A glutamate sits amid the alanines, leucine and phenylalanines of a helical patch on a HAD-IB family phosphatase from a Thermoleophilia bacterium. A 65-residue minibinder is modelled with its strands lying across this patch. Every structure and outcome here is computed, and none is an experimental measurement.

Target: MLILCDFDGTVTVHDTNSYLSERFAPDAFNAWDGKLTGGKATLREVLSAEAAGMTAGSAAIVEAAVAGIEMRAGFREFVALCAAQGDELVLLSAGFRQLIEPMLEGWGLGGVLELIANDIAYTSEGGTVTWRDVPVCDQCDEPCKRGEVDVLRARSGNGEPVVYIGDGYSDRCGAETADVIIARAHLASYLDERGVEYNAFETFFDVACILEKVRVST

Starting binder: MSALVSVYRLGDSFYVFVLGDENDPDFSEFFSGDDAEERVRELARELREKYGDDLRIRFLILRPQ

Predicted complex (target, then binder):
Amino acid sequence: MLILCDFDGTVTVHDTNSYLSERFAPDAFNAWDGKLTGGKATLREVLSAEAAGMTAGSAAIVEAAVAGIEMRAGFREFVALCAAQGDELVLLSAGFRQLIEPMLEGWGLGGVLELIANDIAYTSEGGTVTWRDVPVCDQCDEPCKRGEVDVLRARSGNGEPVVYIGDGYSDRCGAETADVIIARAHLASYLDERGVEYNAFETFFDVACILEKVRVST
Amino acid sequence: MSALVSVYRLGDSFYVFVLGDENDPDFSEFFSGDDAEERVRELARELREKYGDDLRIRFLILRPQ
Repeated sequence: MLILCDFDGTVTVHDTNSYLSERFAPDAFNAWDGKLTGGKATLREVLSAEAAGMTAGSAAIVEAAVAGIEMRAGFREFVALCAAQGDELVLLSAGFRQLIEPMLEGWGLGGVLELIANDIAYTSEGGTVTWRDVPVCDQCDEPCKRGEVDVLRARSGNGEPVVYIGDGYSDRCGAETADVIIARAHLASYLDERGVEYNAFETFFDVACILEKVRVST
Repeated sequence: MSALVSVYRLGDSFYVFVLGDENDPDFSEFFSGDDAEERVRELARELREKYGDDLRIRFLILRPQ
């Protein structure tokens, strides 16, 4: 299978951006974080504004992420299972490589997974984001993961099921194009409102169980 | 009523799936350590007692590429 997995709030128990911006840029967090779910700002606007307020520097911010953010139960076991089964597991994240890679390294998963992410540079003047070049989505009118899901499906090239695992705002359009949707939190609520079928999860043991049911359904 | 158990061996560890009972939750469990195989065999015996001939068990040895 081709398995596309969000990182923040999906692999991590808590949202990385909210955890760090509340800690290192509380004024920006209080001004901006609620605007995404209220529809008053785009994801890129919120993340850029919160990043700009974070002046502590890379070492302090990365250390706080590695120390404070927990891996969701069963993820390490799920990575091992995917590798052993020959499944393609790709982290497809709206978050930042400079945070995600150190967290994976701390969990013993450094260099094990393909990671598609954005980039951030932390300086004494704040964090500056470099956004990857993705098409504006015809469905949501923002840059989003839908086009990347289509590219990754075409890259796989053998008609295997595409699985999307996610939890948040950034996953909406990408998840709807997948053959199997595994969702929690805001993504699950969004799919409920649209009448789109999905599989709920709390742990990666639940995810693995859902995918085994897909494999044996013949 | 039928139930399927998939037992995947990964080196010295096991990933076990219990599927297909409409009245029981599906679940998976990972077993590692020196007693992993013994614990998997115990689980398989318990499930055989519960489901009898309605249980299918499949075993697969997975080798990472």

That glutamate is E212. Residues numbered 77 or higher belong to the target, and those up to 65 to the binder. Each mutant is built on the reference, the best design so far.

Q: Y8, on the first strand, packs against Q85 and hydrogen-bonds to E212. D26 forms a salt bridge with K213, F30 touches E77, and L62 meets A84 and Q85. What does Y8F/D26E/F30M/L62Q do?

A: It is predicted to impair binding severely. F8 contacts L81, A84 and Q85 but has no hydroxyl for E212. E26 loses the salt bridge, Q62 keeps only A84, and M30 still touches E77. The lost polar links may explain the drop.

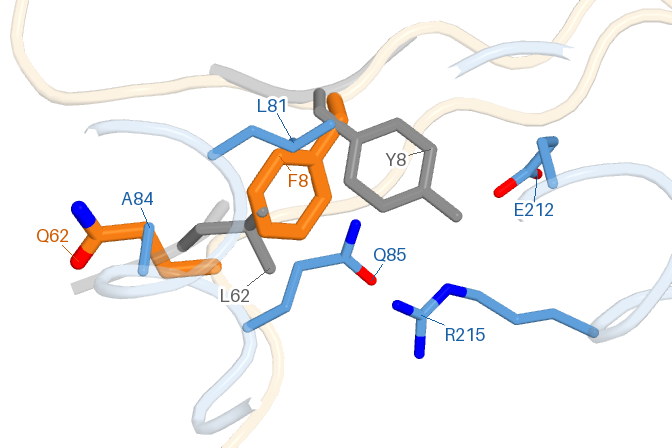
Y8F and L62Q near L81, A84, Q85 and E212, with old side chains gray, new ones orange and target residues blue. In every panel, a dashed line is a polar contact in that particular model; the description keeps to bonds found in a majority of the models.

Q: S6 hydrogen-bonds to E212, while Y15, on the second strand, rests against E77, L81, F205 and A208. How does S6Y/Y15I fare?

A: The calculation strongly disfavors it and finds no reliable binding mode. Tyrosine may crowd the serine's space, or isoleucine may fail to replace a broad ring.

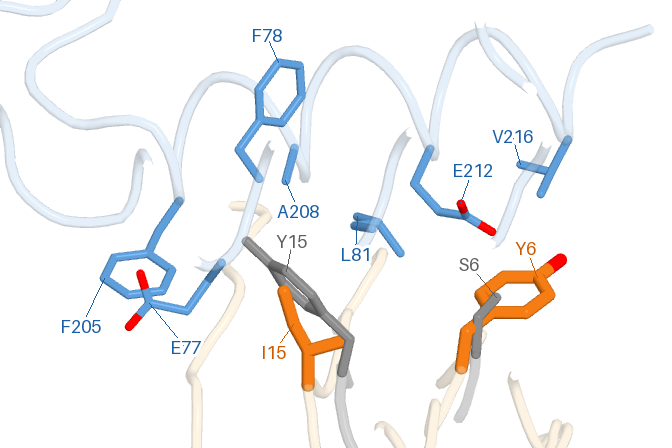
Y15I and S6Y with E77, L81, F205, A208 and E212.

Q: Y8 touches Q85 and E212, and F27, on the third strand, grazes C209. What about Y8K/F27Y?

A: This pair is predicted to stabilize the complex and becomes the reference. K8 hydrogen-bonds to Q85 and forms a salt bridge with E212, despite the positive R215 nearby. F17 gains L81, and S6 now also packs against E212. Y27 remains marginal, so charge pairing is the likelier cause, though it is not isolated.

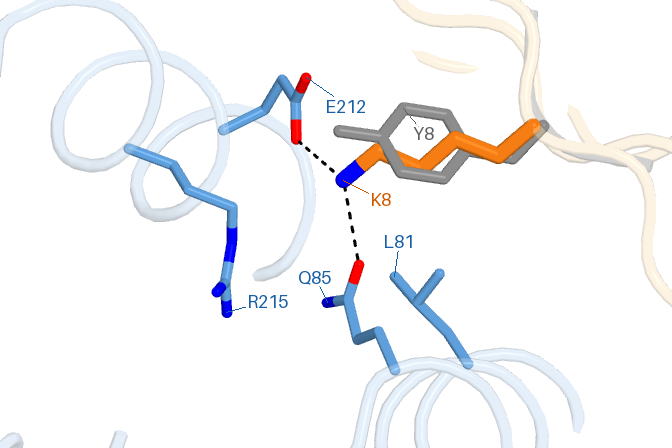
Y8K with L81, Q85, E212 and R215.

Q: Y15 lies against E77, L81, F205 and A208. R56 and I61 make no lasting target contact, and R63 brushes A84. What comes of Y15F/R56E/I61V/R63P?

A: Binding is predicted to improve, and all four mutations join the reference. F15 keeps the same partners, suggesting that this largely nonpolar spot needs no hydroxyl. The other three stay peripheral, but the terminal Q65 now reaches A83 and A84. Proline may help by stiffening the tail, though no single mutation can be credited.

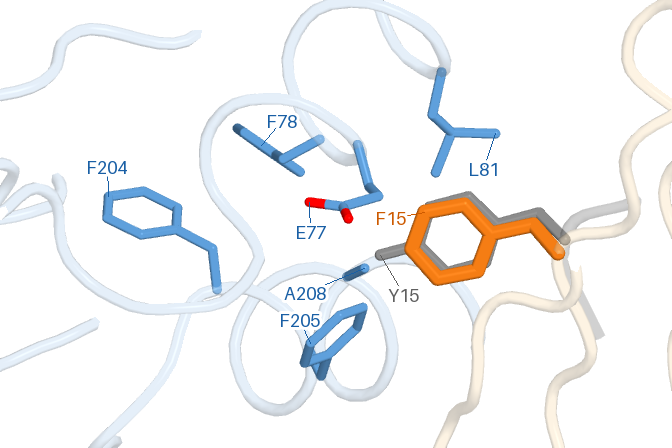
Y15F among E77, F78, L81, F205 and A208.

Q: S6 bonds to E212, and F17 spans L81, A208, C209 and E212. D26 pairs with K213, and L62 touches A84 and Q85. How does S6D/F17Y/D26N/L62V compare?

A: It is predicted to destabilize the complex greatly, with no dependable placement of the binder. Aspartate would bring negative charge up to E212, and asparagine cannot form a salt bridge with K213. Both are plausible costs.

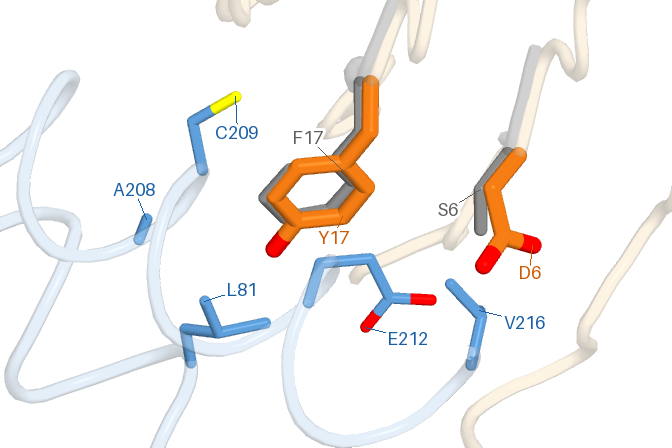
F17Y and S6D with L81, A208, C209 and E212.

Q: L10 covers A80 and A84, and Y27 skims C209. What happens with L10V/Y27V?

A: The calculation disfavors it. V10 keeps both alanines and adds L81, while F17 loses L81 and V27 stays marginal. These shifts offer no clear explanation.

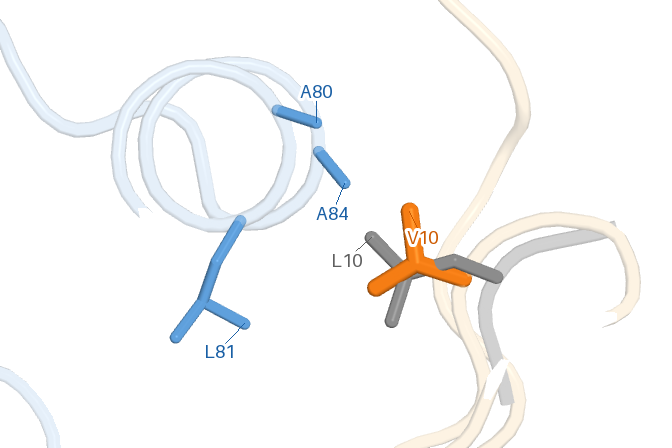
L10V beside A80, L81 and A84.

Q: F15 sits against E77, L81, F205 and A208, and its strand neighbor L19 leans on K213. What is the effect of F15S/L19D?

A: Predicted binding suffers badly, and no trustworthy complex emerges. Aspartate might seem a match for lysine, but both mutations remove hydrophobic surface, and D19 would lie near E212.

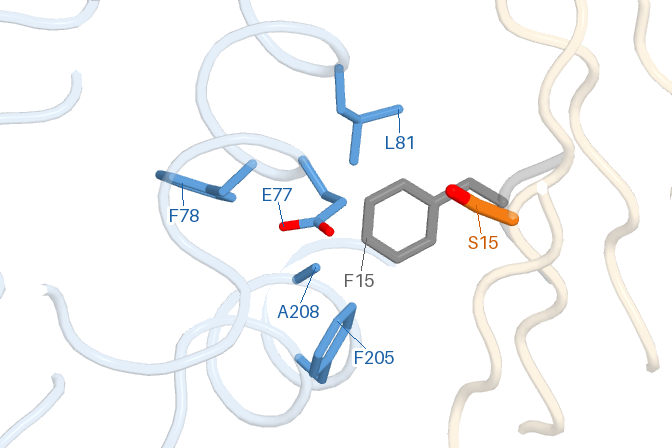
F15S laid onto the reference's pose, with E77, L81, F205 and A208.

Q: K8 links Q85 and E212, F17 reaches from L81 to E212, D26 pairs with K213, and L62 meets A84 and Q85. Where does K8R/F17L/D26E/L62M land?

A: It is heavily disfavored by the calculation. R8 and E26 preserve the salt bridges, but L17 trades L81, A208 and C209 for K213, and M62 drops Q85. F15 also leaves E77 and F205. Charge pairs apparently cannot make up for disturbed packing.

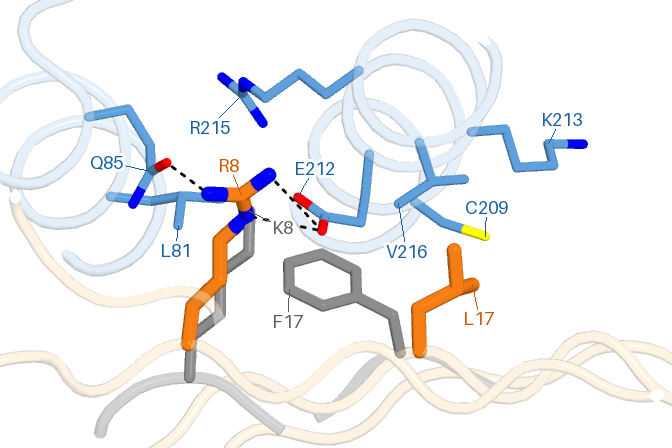
K8R and F17L with L81, Q85, C209, E212 and K213.

Q: L19 rests on K213, and Q65 on A83 and A84. What does L19K/Q65D bring?

A: The complex is predicted to be much less stable. K19 has no lasting contact, perhaps repelled by K213, and D65 keeps only A83. F15 slides from E77 and F205 toward E212, while F17 picks up K213 and V216.

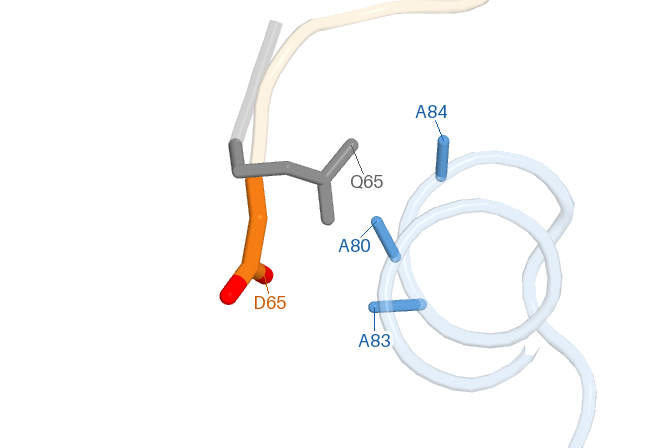
Q65D near A80, A83 and A84.

Q: With L19 against K213 and Y27 just reaching C209, how does L19A/Y27L do?

A: It is predicted to impair binding sharply. A19 falls short of the target, L27 stays marginal, and F15 and F17 shift as in the previous mutant. The shared loss of leucine suggests that its packing on the lysine's hydrocarbon stem helps position the sheet.

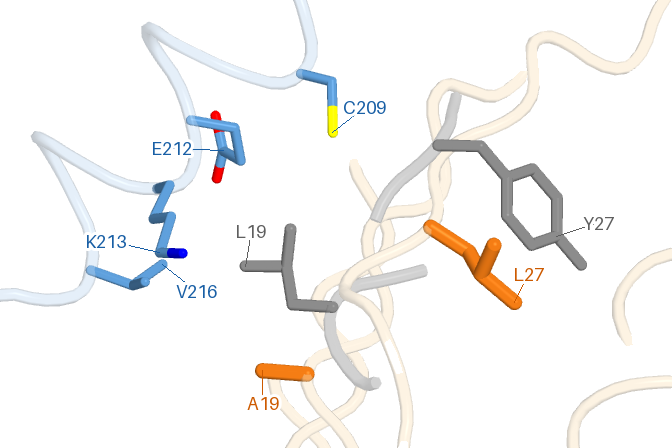
L19A and Y27L with C209, E212, K213 and V216.

Q: S6 bonds to E212, F17 contacts L81, A208, C209 and E212, D26 pairs with K213, and Q65 touches A83 and A84. What follows from S6A/F17Y/D26Q/Q65M?

A: The calculation disfavors it by a wide margin. A6 cannot hydrogen-bond to E212, and Q26 reduces the salt bridge to a hydrogen bond. M65 keeps both alanines, but Y17 loses L81, and F15 loses F205 and A208. Polar and nonpolar losses probably both contribute.

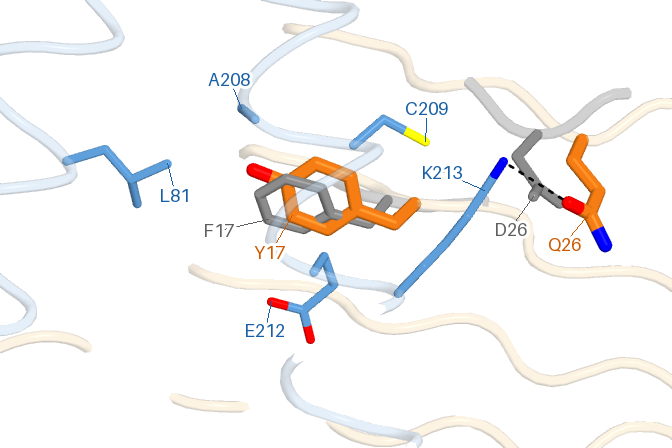
F17Y and D26Q with L81, A208, C209, E212 and K213.

Q: K8 engages Q85 and E212, while Y27 grazes C209. How about K8N/Y27H?

A: This mutant is predicted to destabilize the complex. The short, neutral N8 hardly reaches Q85 and loses E212. H27 remains peripheral, so the missing salt bridge and hydrogen bond are the likely cost.

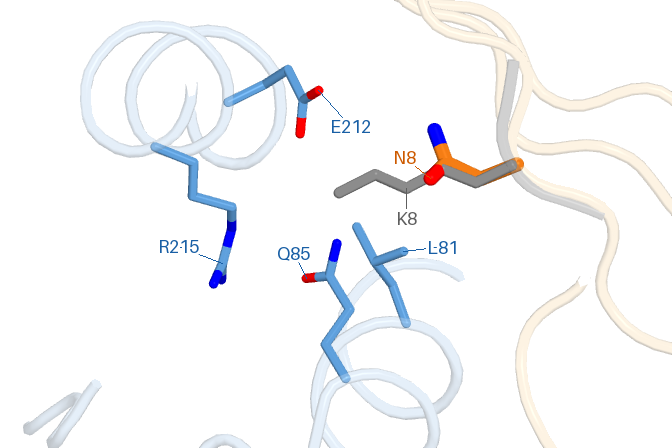
K8N with L81, Q85, E212 and R215.

Q: F17 touches L81, A208, C209 and E212, and L19 touches K213. What if the ring moves along the strand, in F17V/L19Y?

A: Predicted binding is far poorer. Y19 contacts E212, K213 and V216 and hydrogen-bonds to the K213 backbone. However, V17 loses L81 and A208, and F15 leaves E77 and F205. Gains at the edge seem unable to repay losses in the center.

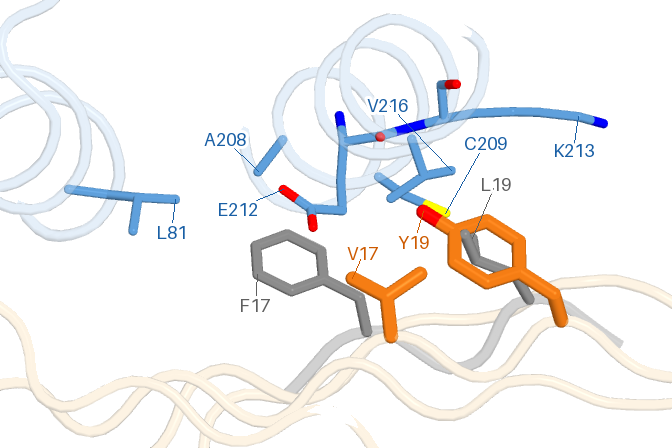
L19Y and F17V with L81, A208, E212, K213 and V216.

Q: K8 bridges Q85 and E212, and L10 lies over A80 and A84. What does enlarging both with K8R/L10F do?

A: The calculation disfavors the pair. R8 and F10 keep the old partners and both add L81, which F17 loses. They may be displacing a better contact.

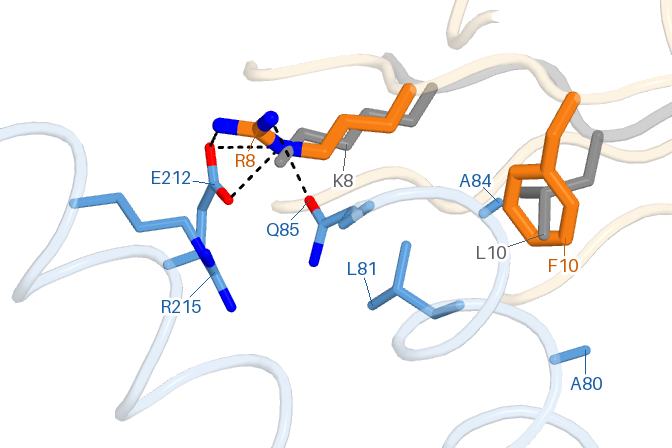
K8R and L10F with A80, L81, A84, Q85 and E212.

Q: L4 touches V216, and F17 meets L81, A208, C209 and E212. How does L4I/F17Y turn out?

A: It is predicted to impair binding. I4 keeps V216, but Y17 moves from L81 and A208 toward K213 and V216, and F15 loses E77 and F205. The added hydroxyl may fit poorly in this nonpolar center.

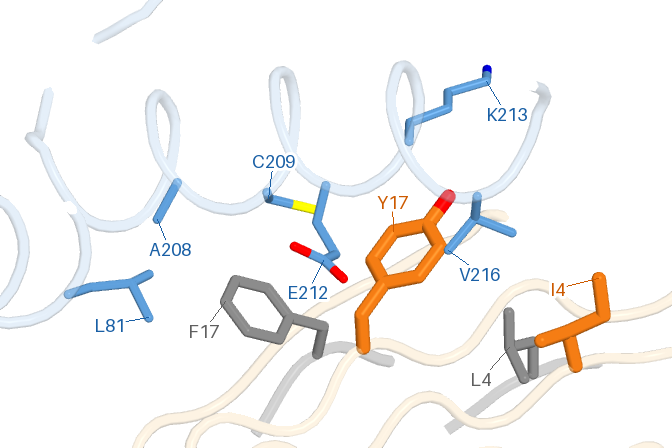
F17Y and L4I with L81, A208, E212, K213 and V216.

The best design, confidently modelled and favored over the start, carries Y8K/Y15F/F27Y/R56E/I61V/R63P.

Final binder: MSALVSVKRLGDSFFVFVLGDENDPDYSEFFSGDDAEERVRELARELREKYGDDLEIRFLVLPPQ

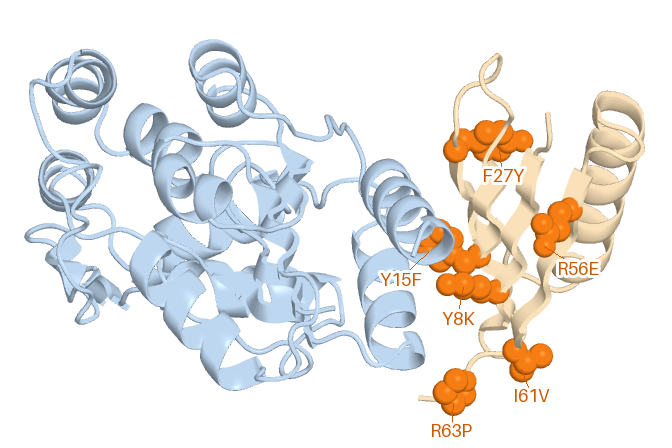
The final complex, with the target pale blue, the binder pale orange and side chains that differ from the start as orange spheres.

For this target, the predictions favor a hydrophobic center with polar partners around it, although mutations came in groups and individual roles are inferred. Phenylalanines at binder positions 15 and 17 cover L81, F205, A208 and C209. Leucines suit position 10 over A80 and A84, position 19 against K213, and position 62 beside A84 and Q85. E212 is best met by a small hydrogen-bond donor at 6 and a lysine at 8, and K213 by an aspartate at 26. L4 on V216, F30 on E77 and F205, and a hydrogen bond from S28 to the F205 backbone complete the sheet's contacts.

The calculations argue against shrinking either central ring, adding a hydroxyl at 17, making 19 small or charged, or placing an acid beside E212. Above all, keep F15 against F205 and F17 against L81, since every modelled mutant of the final design that gives up either contact is disfavored, whatever it gains elsewhere.